The target is the MmpS family transport accessory protein of Mycolicibacterium goodii.

Target sequence: MVAYKLYANRDWTVTFEVTGTGTSATIRYWAAEDGGNIFRDDSAALPWAREITLSGSQNAFVLDAFPATEDDTVTCSATVNGQVIVTKTASPGKQVVCLGVNPDARK

Starting antibody Fv, with each chain numbered sequentially: VH: QVQLQQPGAEVVKPGASVRLSCKASGYTFTDYDINWVKQRPGQGLEWIGNIYPGSGNTNHNEKFKSKATLTADTSSSTAYMQLSSLTSDDSAVYYCARDLSGTGFLAYWGQGTTLTVSS VL: DVQMTQSPASLSVSVGETVTITCRASENLGIFLAWYQQKQGKSPQLLVYAVLLLMAGVPSRFSGSGSGTQYSLKINSLQSEDFGSYYCQHWNRTSITFGSGTKLEIK

The predicted pose of the binder on its target:
């Protein structure tokens, strides 16, 4: 549970990045402007990056990536206000998930 | 790795108070919420509240706001829940649980403390 | 206050069958929905988070879906270790709510 009630109505941004050993990956993320619907690109070129604006009502981000082949690895990361919140690398052939919250909610 | 250790059982008399403990290990205690969940025999899960040990901030299910007091001791990496004015309705298993990446998804659970309120 | 009702409340099924458990909410939950499994005498375990993402080690026969006010957990080809109770769960900035629960029994 996040304690960021003081910031509940302010939109915020997260920068997503996906890198890896292959040339492409399946990338999904959830954005507040779509009511929690999934954005999906089944053949995103790597390296991939996107800045997402999230509603103050959506205090968390979720980004996942699947490598194109069983031998490839993918790394995801998420940055908020210049601070890297999470960076993860999956085992070859496995999904990677970057999950976190707006760090300003913890202040 | 991430572990939340709870005593297995507590027996107390009606009208008393009890302090249940949840000792955390395998992660930075001050960086994640500790949540408390009640389950009466044969019943569902009921969220009591949480504490963020890094600040001491708490949130409560309104039903438990006067019943439960949540604290944390950062020097011992232990969260506490004090339950006051105990009645038989307080007899239940109480779990502590830690969030997933700062969210409200509860990824790590203690084994629960069985509290029996008996005369 | 979010009200969350699961259906069915209980269900007797045989190994190999496909089961769908539904969680209906009084308001739009977005992505802040999870599913937990609780075996008799054990702590709950997080199975699915953010509607559709499986926790590590959860078999692919489990899947989550839904949006808005209705969400589902599907178990394909039920195994004997799958019986127990299942709970949906919502969270927002200040609170967590569990669904009413579904008891899954072996016929």
């Amino acid at each position: 549970m996040v304690a960021y009630k003081l910031y509940a109505n302010r939109d915020w941004t997260v920068t997503f990045e996906v890198t890896g050993t292959g040339t492409s990956a399946t990338i999904r993320y959830w954005a507040a402007e779509d009511g929690g619907n999934i954005f999906r690109d089944d053949s995103a070129a790597l390296p991939w990056a996107r800045e997402i604006t999230l509603s103050g009502s959506q205090n968390a981000f979720v980004l996942d990536a699947f490598p194109a082949t069983e031998d490839d690895t993918v790394t995801c990361s998420a940055t908020v206000n210049g601070q890297v919140i999470v960076t993860k690398t999956a085992s070859p052939g496995k999904q990677v998930v970057c999950l976190g919250v707006n760090p300003d909610a913890r202040k | 790795q991430v572990q939340l250790q709870q005593p297995g059982a507590e027996v107390v008399k009606p009208g008393a108070s009890v302090r249940l403990s949840c000792k955390a290990s395998g992660y930075t205690f001050t960086d994640y919420d500790i949540n408390w969940v009640k389950q009466r025999p044969g019943q569902g899960l009921e969220w009591i509240g949480n504490i963020y040990p890094g600040s001491g901030n708490t949130n409560h299910n309104e039903k438990f706001k006067s019943k439960a007091t949540l604290t944390a001791d950062t020097s011992s990496s232990t969260a506490y829940m004090q339950l006051s004015s105990l009645t038989s309705d307080d007899s239940a298993v109480y779990y502590c649980a830690r969030d997933l990446s700062g969210t409200g998804f509860l990824a790590y659970w203690g084994q629960g403390t069985t509290l029996t309120v008996s005369s | 206050d979010v009200q969350m009702t699961q259906s069915p409340a209980s269900l007797s099924v045989s190994v190999g069958e496909t089961v769908t458990i539904t969680c209906r909410a009084s308001e739009n939950l977005g992505i802040f929905l999870a599913w937990y499994q609780q075996k008799q005498g054990k702590s709950p375990q997080l199975l699915v988070y953010a509607v559709l993402l499986l926790m590590a080690g959860v078999p692919s026969r489990f899947s989550g879906s839904g949006s808005g006010t209705q969400y589902s957990l599907k178990i394909n080809s039920l195994q004997s270790e799958d019986f127990g109770s299942y709970y949906c769960q919502h969270w927002n900035r200040t609170s967590i709510t569990f669904g009413s629960g579904t008891k899954l029994e072996i016929k």

Every structure and outcome described here is a model's prediction, not an experimental measurement.

## Variant 1

With heavy Tyr52→Gly, heavy Ser101→Ile and light Phe32→Pro, predicted affinity decreases sharply relative to the starting design. The original residues rest against target Arg106, Leu99 and the Gln58/Ala60 pair, respectively. The variant cannot be placed reliably on the target. Losing two aromatic rings may be responsible, but the three mutations cannot be separated. The starting design remains the parent sequence.

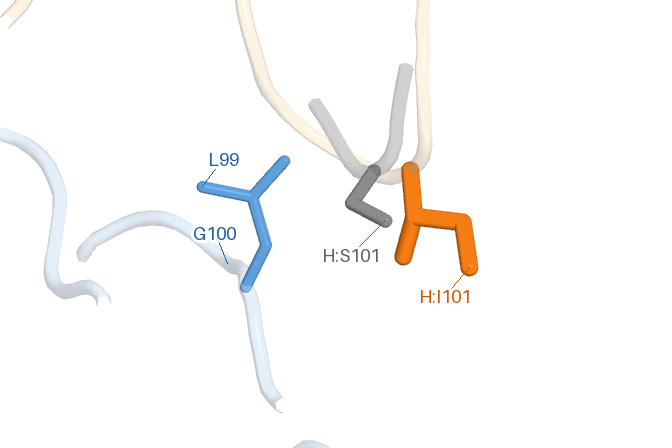
Heavy Ser101→Ile, laid onto the earlier pose, with the old side chain gray, the new one orange, and target Leu99 and Gly100 blue. The close-ups each come from a single predicted structure, whose polar contacts are dashed; the text goes by what most predictions agree on, which may be fewer bonds.

## Variant 2

Given light Tyr49→Arg, predicted binding drops steeply. This framework tyrosine lies against target Val97 and Leu99, and with arginine no dependable pose emerges. A flexible, charged side chain is probably a poor cover for two hydrophobic residues. Tyrosine stays.

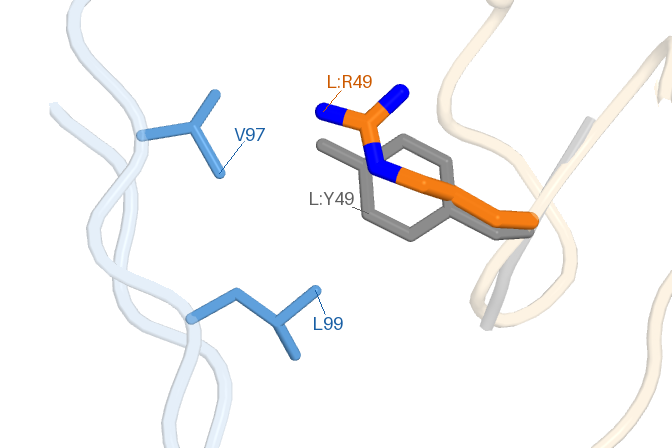
Light Tyr49→Arg beside target Val97 and Leu99.

## Variant 3

The combination of heavy Ser101→Asp and light Leu52→Tyr is predicted to enhance affinity. Light Leu52 contacts target Trp30 and Ile38; tyrosine keeps Ile38, reaches Arg28 and hydrogen-bonds to Asp64. A ring with a polar tip plausibly suits this mixed surface, though its effect is not isolated. Heavy Ser101 packs against target Leu99, whereas aspartate only brushes it. The pose shifts, and light Tyr49 loses target Val97. Both mutations enter the parent sequence.

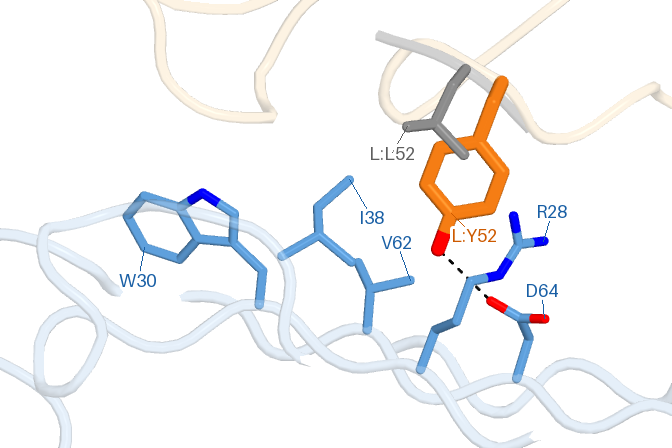
Light Leu52→Tyr among target Arg28, Trp30, Ile38, Val62 and Asp64.

## Variant 4

With heavy Asp101→Asn and light Arg93→Glu, computed affinity increases relative to the parent sequence. Heavy Asn101 turns a glancing contact with target Leu99 into packing and a hydrogen bond to its backbone, which may reflect the amide's ability to act as a donor. Light Glu93 hydrogen-bonds to target Asn59, where arginine only packs. Both mutations are carried forward.

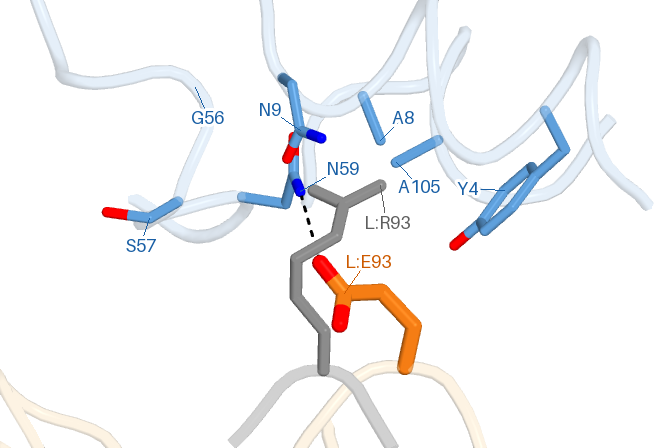
Light Arg93→Glu with nearby target residues, including Asn9, Ser57 and Asn59.

## Variant 5

Given light Gly30→Asn, Tyr49→Glu and Tyr52→Trp, modelled binding falls greatly. In the parent sequence, light Gly30 grazes target Trp30 and Gln58, light Tyr49 covers target Leu99, and light Tyr52 meets target Arg28 and Ile38. The variant has no trustworthy pose. Charge at light 49 is again a suspect, although either other mutation could contribute. None is kept.

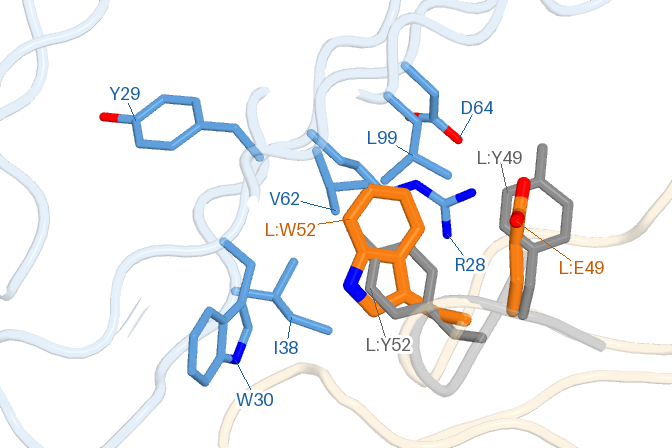
Light Tyr52→Trp and Tyr49→Glu near target Arg28, Trp30, Ile38 and Leu99.

## Variant 6

Heavy Asn101→Arg with heavy Gly102→Pro is predicted to lower affinity. Arginine loses both the packing and the hydrogen bond at target Leu99. Proline meets target Val2, whereas glycine skims Val101 and Arg106. As the pose shifts, heavy Leu100 and Phe105 also leave target Leu99, and new light-chain contacts apparently fail to compensate. The parent sequence stands.

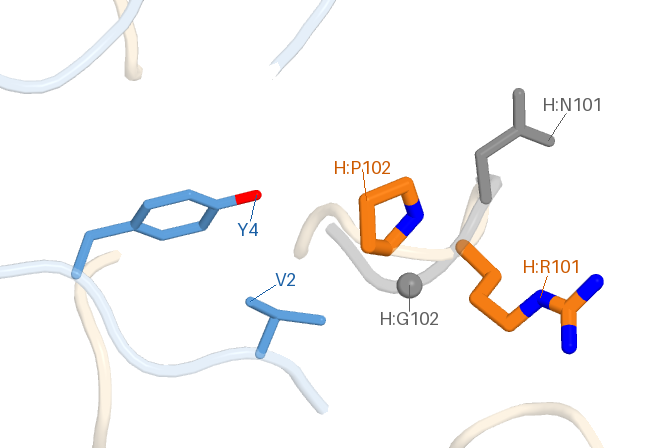
Heavy Asn101→Arg and Gly102→Pro near target Val2 and Tyr4, with the old binder laid onto the new pose.

## Variant 7

With heavy Asn101→Asp alone, predicted affinity decreases. Aspartate still packs against target Leu99 and gains a salt bridge to Lys88, but gives up the hydrogen bond to the Leu99 backbone. In this setting, the ion pair may not repay that loss and the cost of stripping water from a charge. Asparagine stays in the parent sequence.

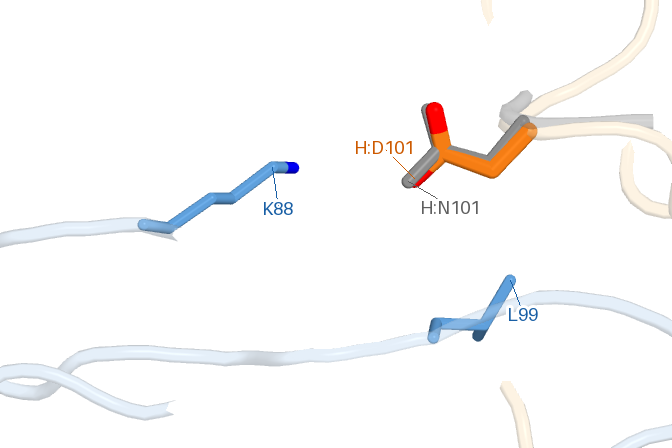
Heavy Asn101→Asp with target Lys88 and Leu99.

## Variant 8

Given heavy Gly102→Ile and light Phe32→Tyr, binding is expected to drop. Isoleucine, like glycine, only skims target Val101 and Arg106. Tyrosine preserves the packing against target Gln58 and Ala60 and adds hydrogen bonds to the backbone of Asn59 and Ala60. These contacts do not explain the decline, and both mutations are set aside.

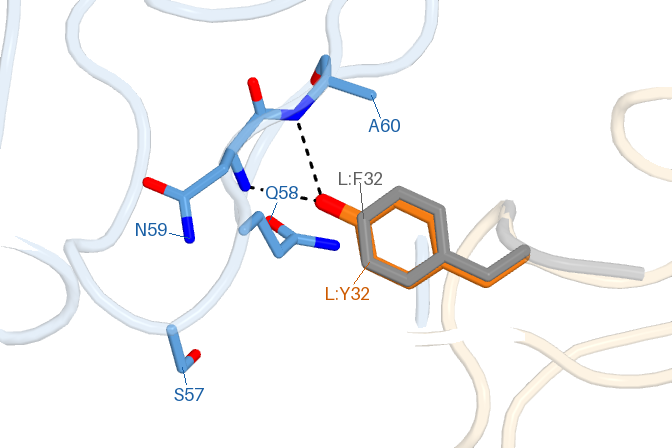
Light Phe32→Tyr alongside target Ser57, Gln58, Asn59 and Ala60.

## Variant 9

Together, heavy Tyr52→His, light Ile31→Pro and light Tyr52→Arg are predicted to roughly preserve affinity. The antibody adopts a different pose, and heavy 52 loses target Arg106. Light 31 keeps target Trp30 and Ala60 but trades Val62 for Leu99 and Gly100, while light 52 keeps Ile38 and trades Arg28 for Trp30. Gains and losses may cancel. The parent sequence is unchanged.

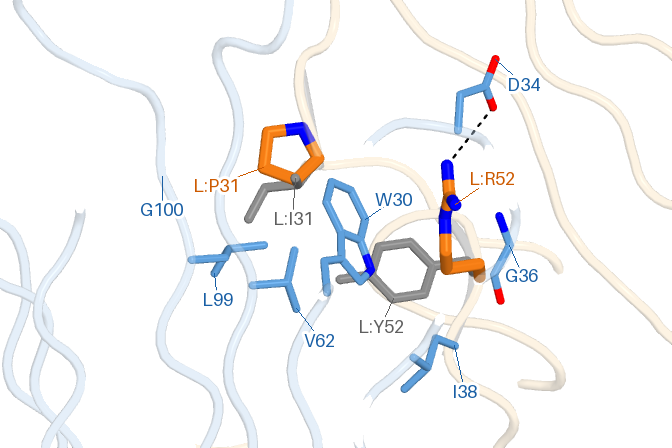
Light Ile31→Pro and Tyr52→Arg near target Trp30, Ile38, Val62 and Leu99, with the old binder laid onto the new pose.

## Variant 10

With heavy Tyr52→Asp, heavy Leu100→Met and light Phe32→Tyr, computed affinity falls far below that of the parent sequence. Heavy Asp52 loses target Arg106 despite their opposite charges, and heavy 100 moves from target Leu99 to Val97. Light 32 gives up its packing against target Gln58 and Ala60 for marginal contacts. The shifted pose also costs light Tyr52, Leu53 and Trp91 contacts, suggesting a broadly loosened interface. Nothing is carried forward.

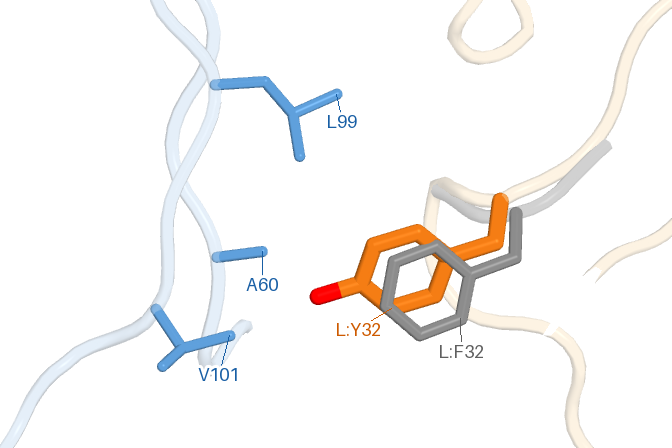
Light Phe32→Tyr near target Ala60, Leu99 and Val101, with the old binder laid onto the new pose.

## Variant 11

Given heavy Gly102→Pro and light Tyr52→Phe, predicted binding drops sharply. Phenylalanine retains target Arg28 and Ile38 and adds Trp30 and Val62. Proline, however, loses even glycine's faint contacts, and in the shifted pose heavy Leu100 and Asn101 release target Leu99. Variant 6 shows a similar loss, so proline's rigid backbone may distort CDR-H3, although it is never tested alone. The parent sequence is retained.

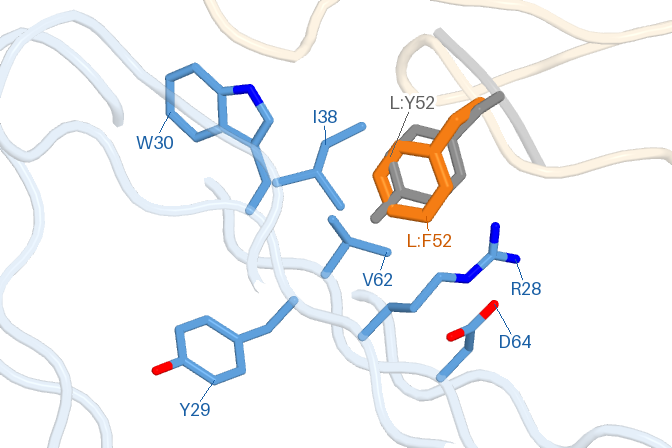
Light Tyr52→Phe among target Arg28, Trp30, Ile38, Val62 and Asp64.

## Variant 12

Light Ile31→Met is predicted to be affinity-enhancing. Methionine keeps isoleucine's contacts with target Trp30, Ala60 and Val62 and also reaches Phe61. Light Val51 and Tyr52 settle against target Trp30 as well. The longer, unbranched side chain probably adapts better to this hydrophobic patch. The mutation joins the parent sequence.

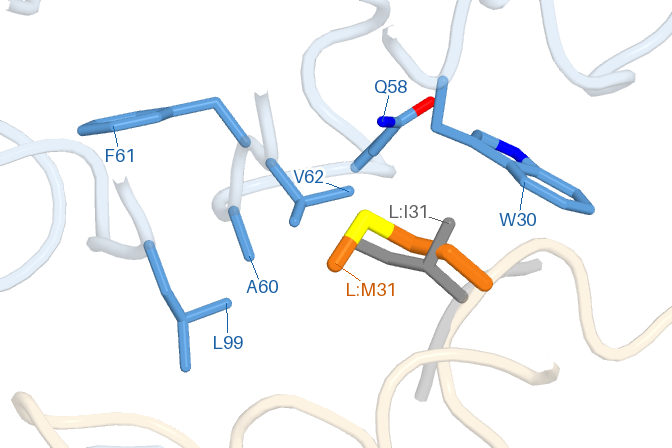
Light Ile31→Met with target Trp30, Ala60, Phe61 and Val62.

## Variant 13

With heavy Gly102→Asn, modelled affinity about matches that of the parent sequence. Glycine by now hydrogen-bonds to target Arg106 through its backbone. Asparagine also bonds to that arginine, and heavy Tyr52 gains a hydrogen bond to it. Such bonds may add little because they replace similar ones to water. Glycine stays.

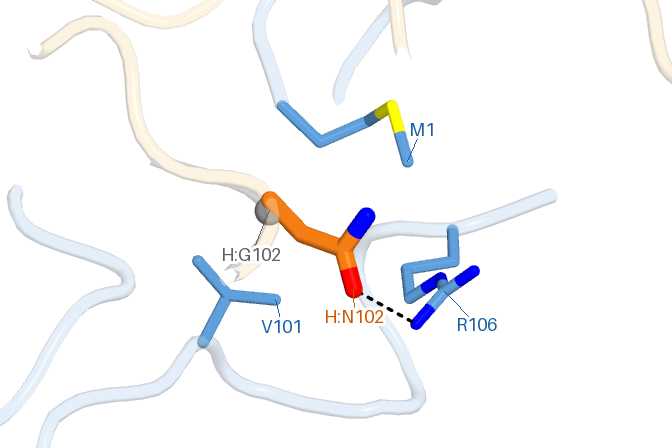
Heavy Gly102→Asn near target Met1, Val101 and Arg106.

## Variant 14

Given heavy Asn50→Ser, heavy Asn59→Leu and light Phe32→Asn, predicted binding stays about level. The two heavy-chain asparagines hardly engage the target; serine grazes target Met1, and leucine packs against Met1 and Val2. Light 32 trades its packing against target Gln58 and Ala60 for slight contact with Asn59 and Ala60. Target Asn59 gains packing from light Trp91 but loses its hydrogen bond to light Glu93. These exchanges seem to balance, and the parent sequence stands.

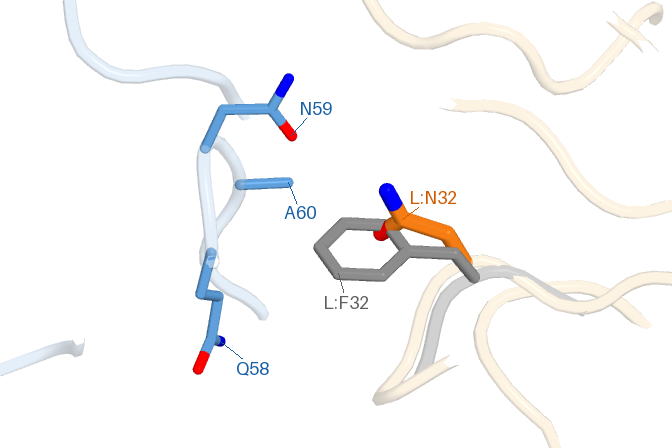
Light Phe32→Asn beside target Gln58, Asn59 and Ala60.

## Variant 15

The combination of heavy Tyr52→His, heavy Asn101→Asp and light Phe32→Asn is predicted to enhance affinity. Heavy Asp101 again swaps the hydrogen bond to target Leu99 for a salt bridge with Lys88. Light Asn32 replaces ring packing with a hydrogen bond to target Asn59. The pose shifts: light Trp91 meets target Asn59, light Glu93 bonds to target Asn9, and heavy 52 and Gly102 lose target Arg106.

Each mutation has appeared in a neutral or unfavorable variant, so the benefit probably depends on the combination and its pose. All three are kept.

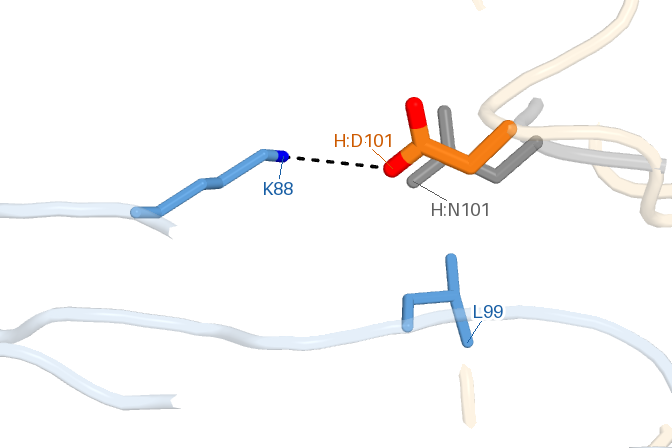
Heavy Asn101→Asp beside target Lys88 and Leu99.

## What the target favors

Variant 15 is the best design overall, with a confidently modelled interface and far better predicted binding than the start. It carries heavy Tyr52→His and Ser101→Asp, with light Ile31→Met, Phe32→Asn, Leu52→Tyr and Arg93→Glu.

Final sequence: VH: QVQLQQPGAEVVKPGASVRLSCKASGYTFTDYDINWVKQRPGQGLEWIGNIHPGSGNTNHNEKFKSKATLTADTSSSTAYMQLSSLTSDDSAVYYCARDLDGTGFLAYWGQGTTLTVSS VL: DVQMTQSPASLSVSVGETVTITCRASENLGMNLAWYQQKQGKSPQLLVYAVYLLMAGVPSRFSGSGSGTQYSLKINSLQSEDFGSYYCQHWNETSITFGSGTKLEIK

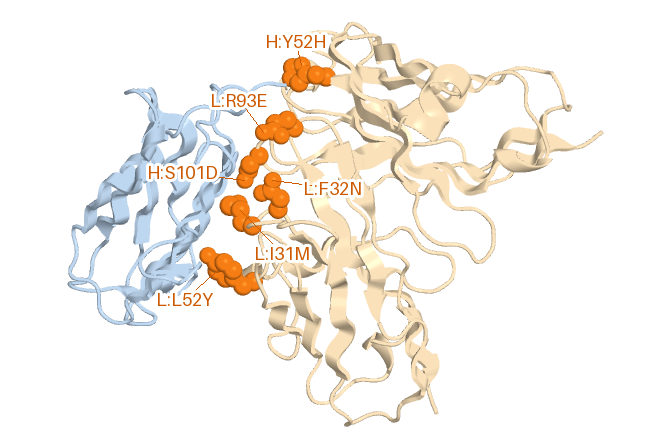
The whole final complex, with the target pale blue, the binder pale orange and side chains that differ from the start as orange spheres.

The predictions favor hydrophobic cover over the target's strands. Heavy Leu100, Thr103 and Phe105 and light Tyr49 gather around target Leu99, while light Tyr49 and Leu53 cover Val97. A flexible methionine at light 31 suits target Trp30, Ala60, Phe61 and Val62, and an aromatic ring at light 52 spans Arg28, Trp30 and Ile38.

Around this core, they favor polar partners: light Asn32 and Glu93 for target Asn59, backed by packing from light Trp91, and light Ser67 for target Asn37. Heavy 101 does best with a short polar side chain, asparagine in the single-mutation comparison and aspartate in the final combination.

The predictions argue against charge at light 49 and, less directly, proline at heavy 102 or other changes that pull CDR-H3 off target Leu99. Contact with target Arg106 appears dispensable, and an added hydrogen bond or salt bridge does not by itself ensure better predicted binding.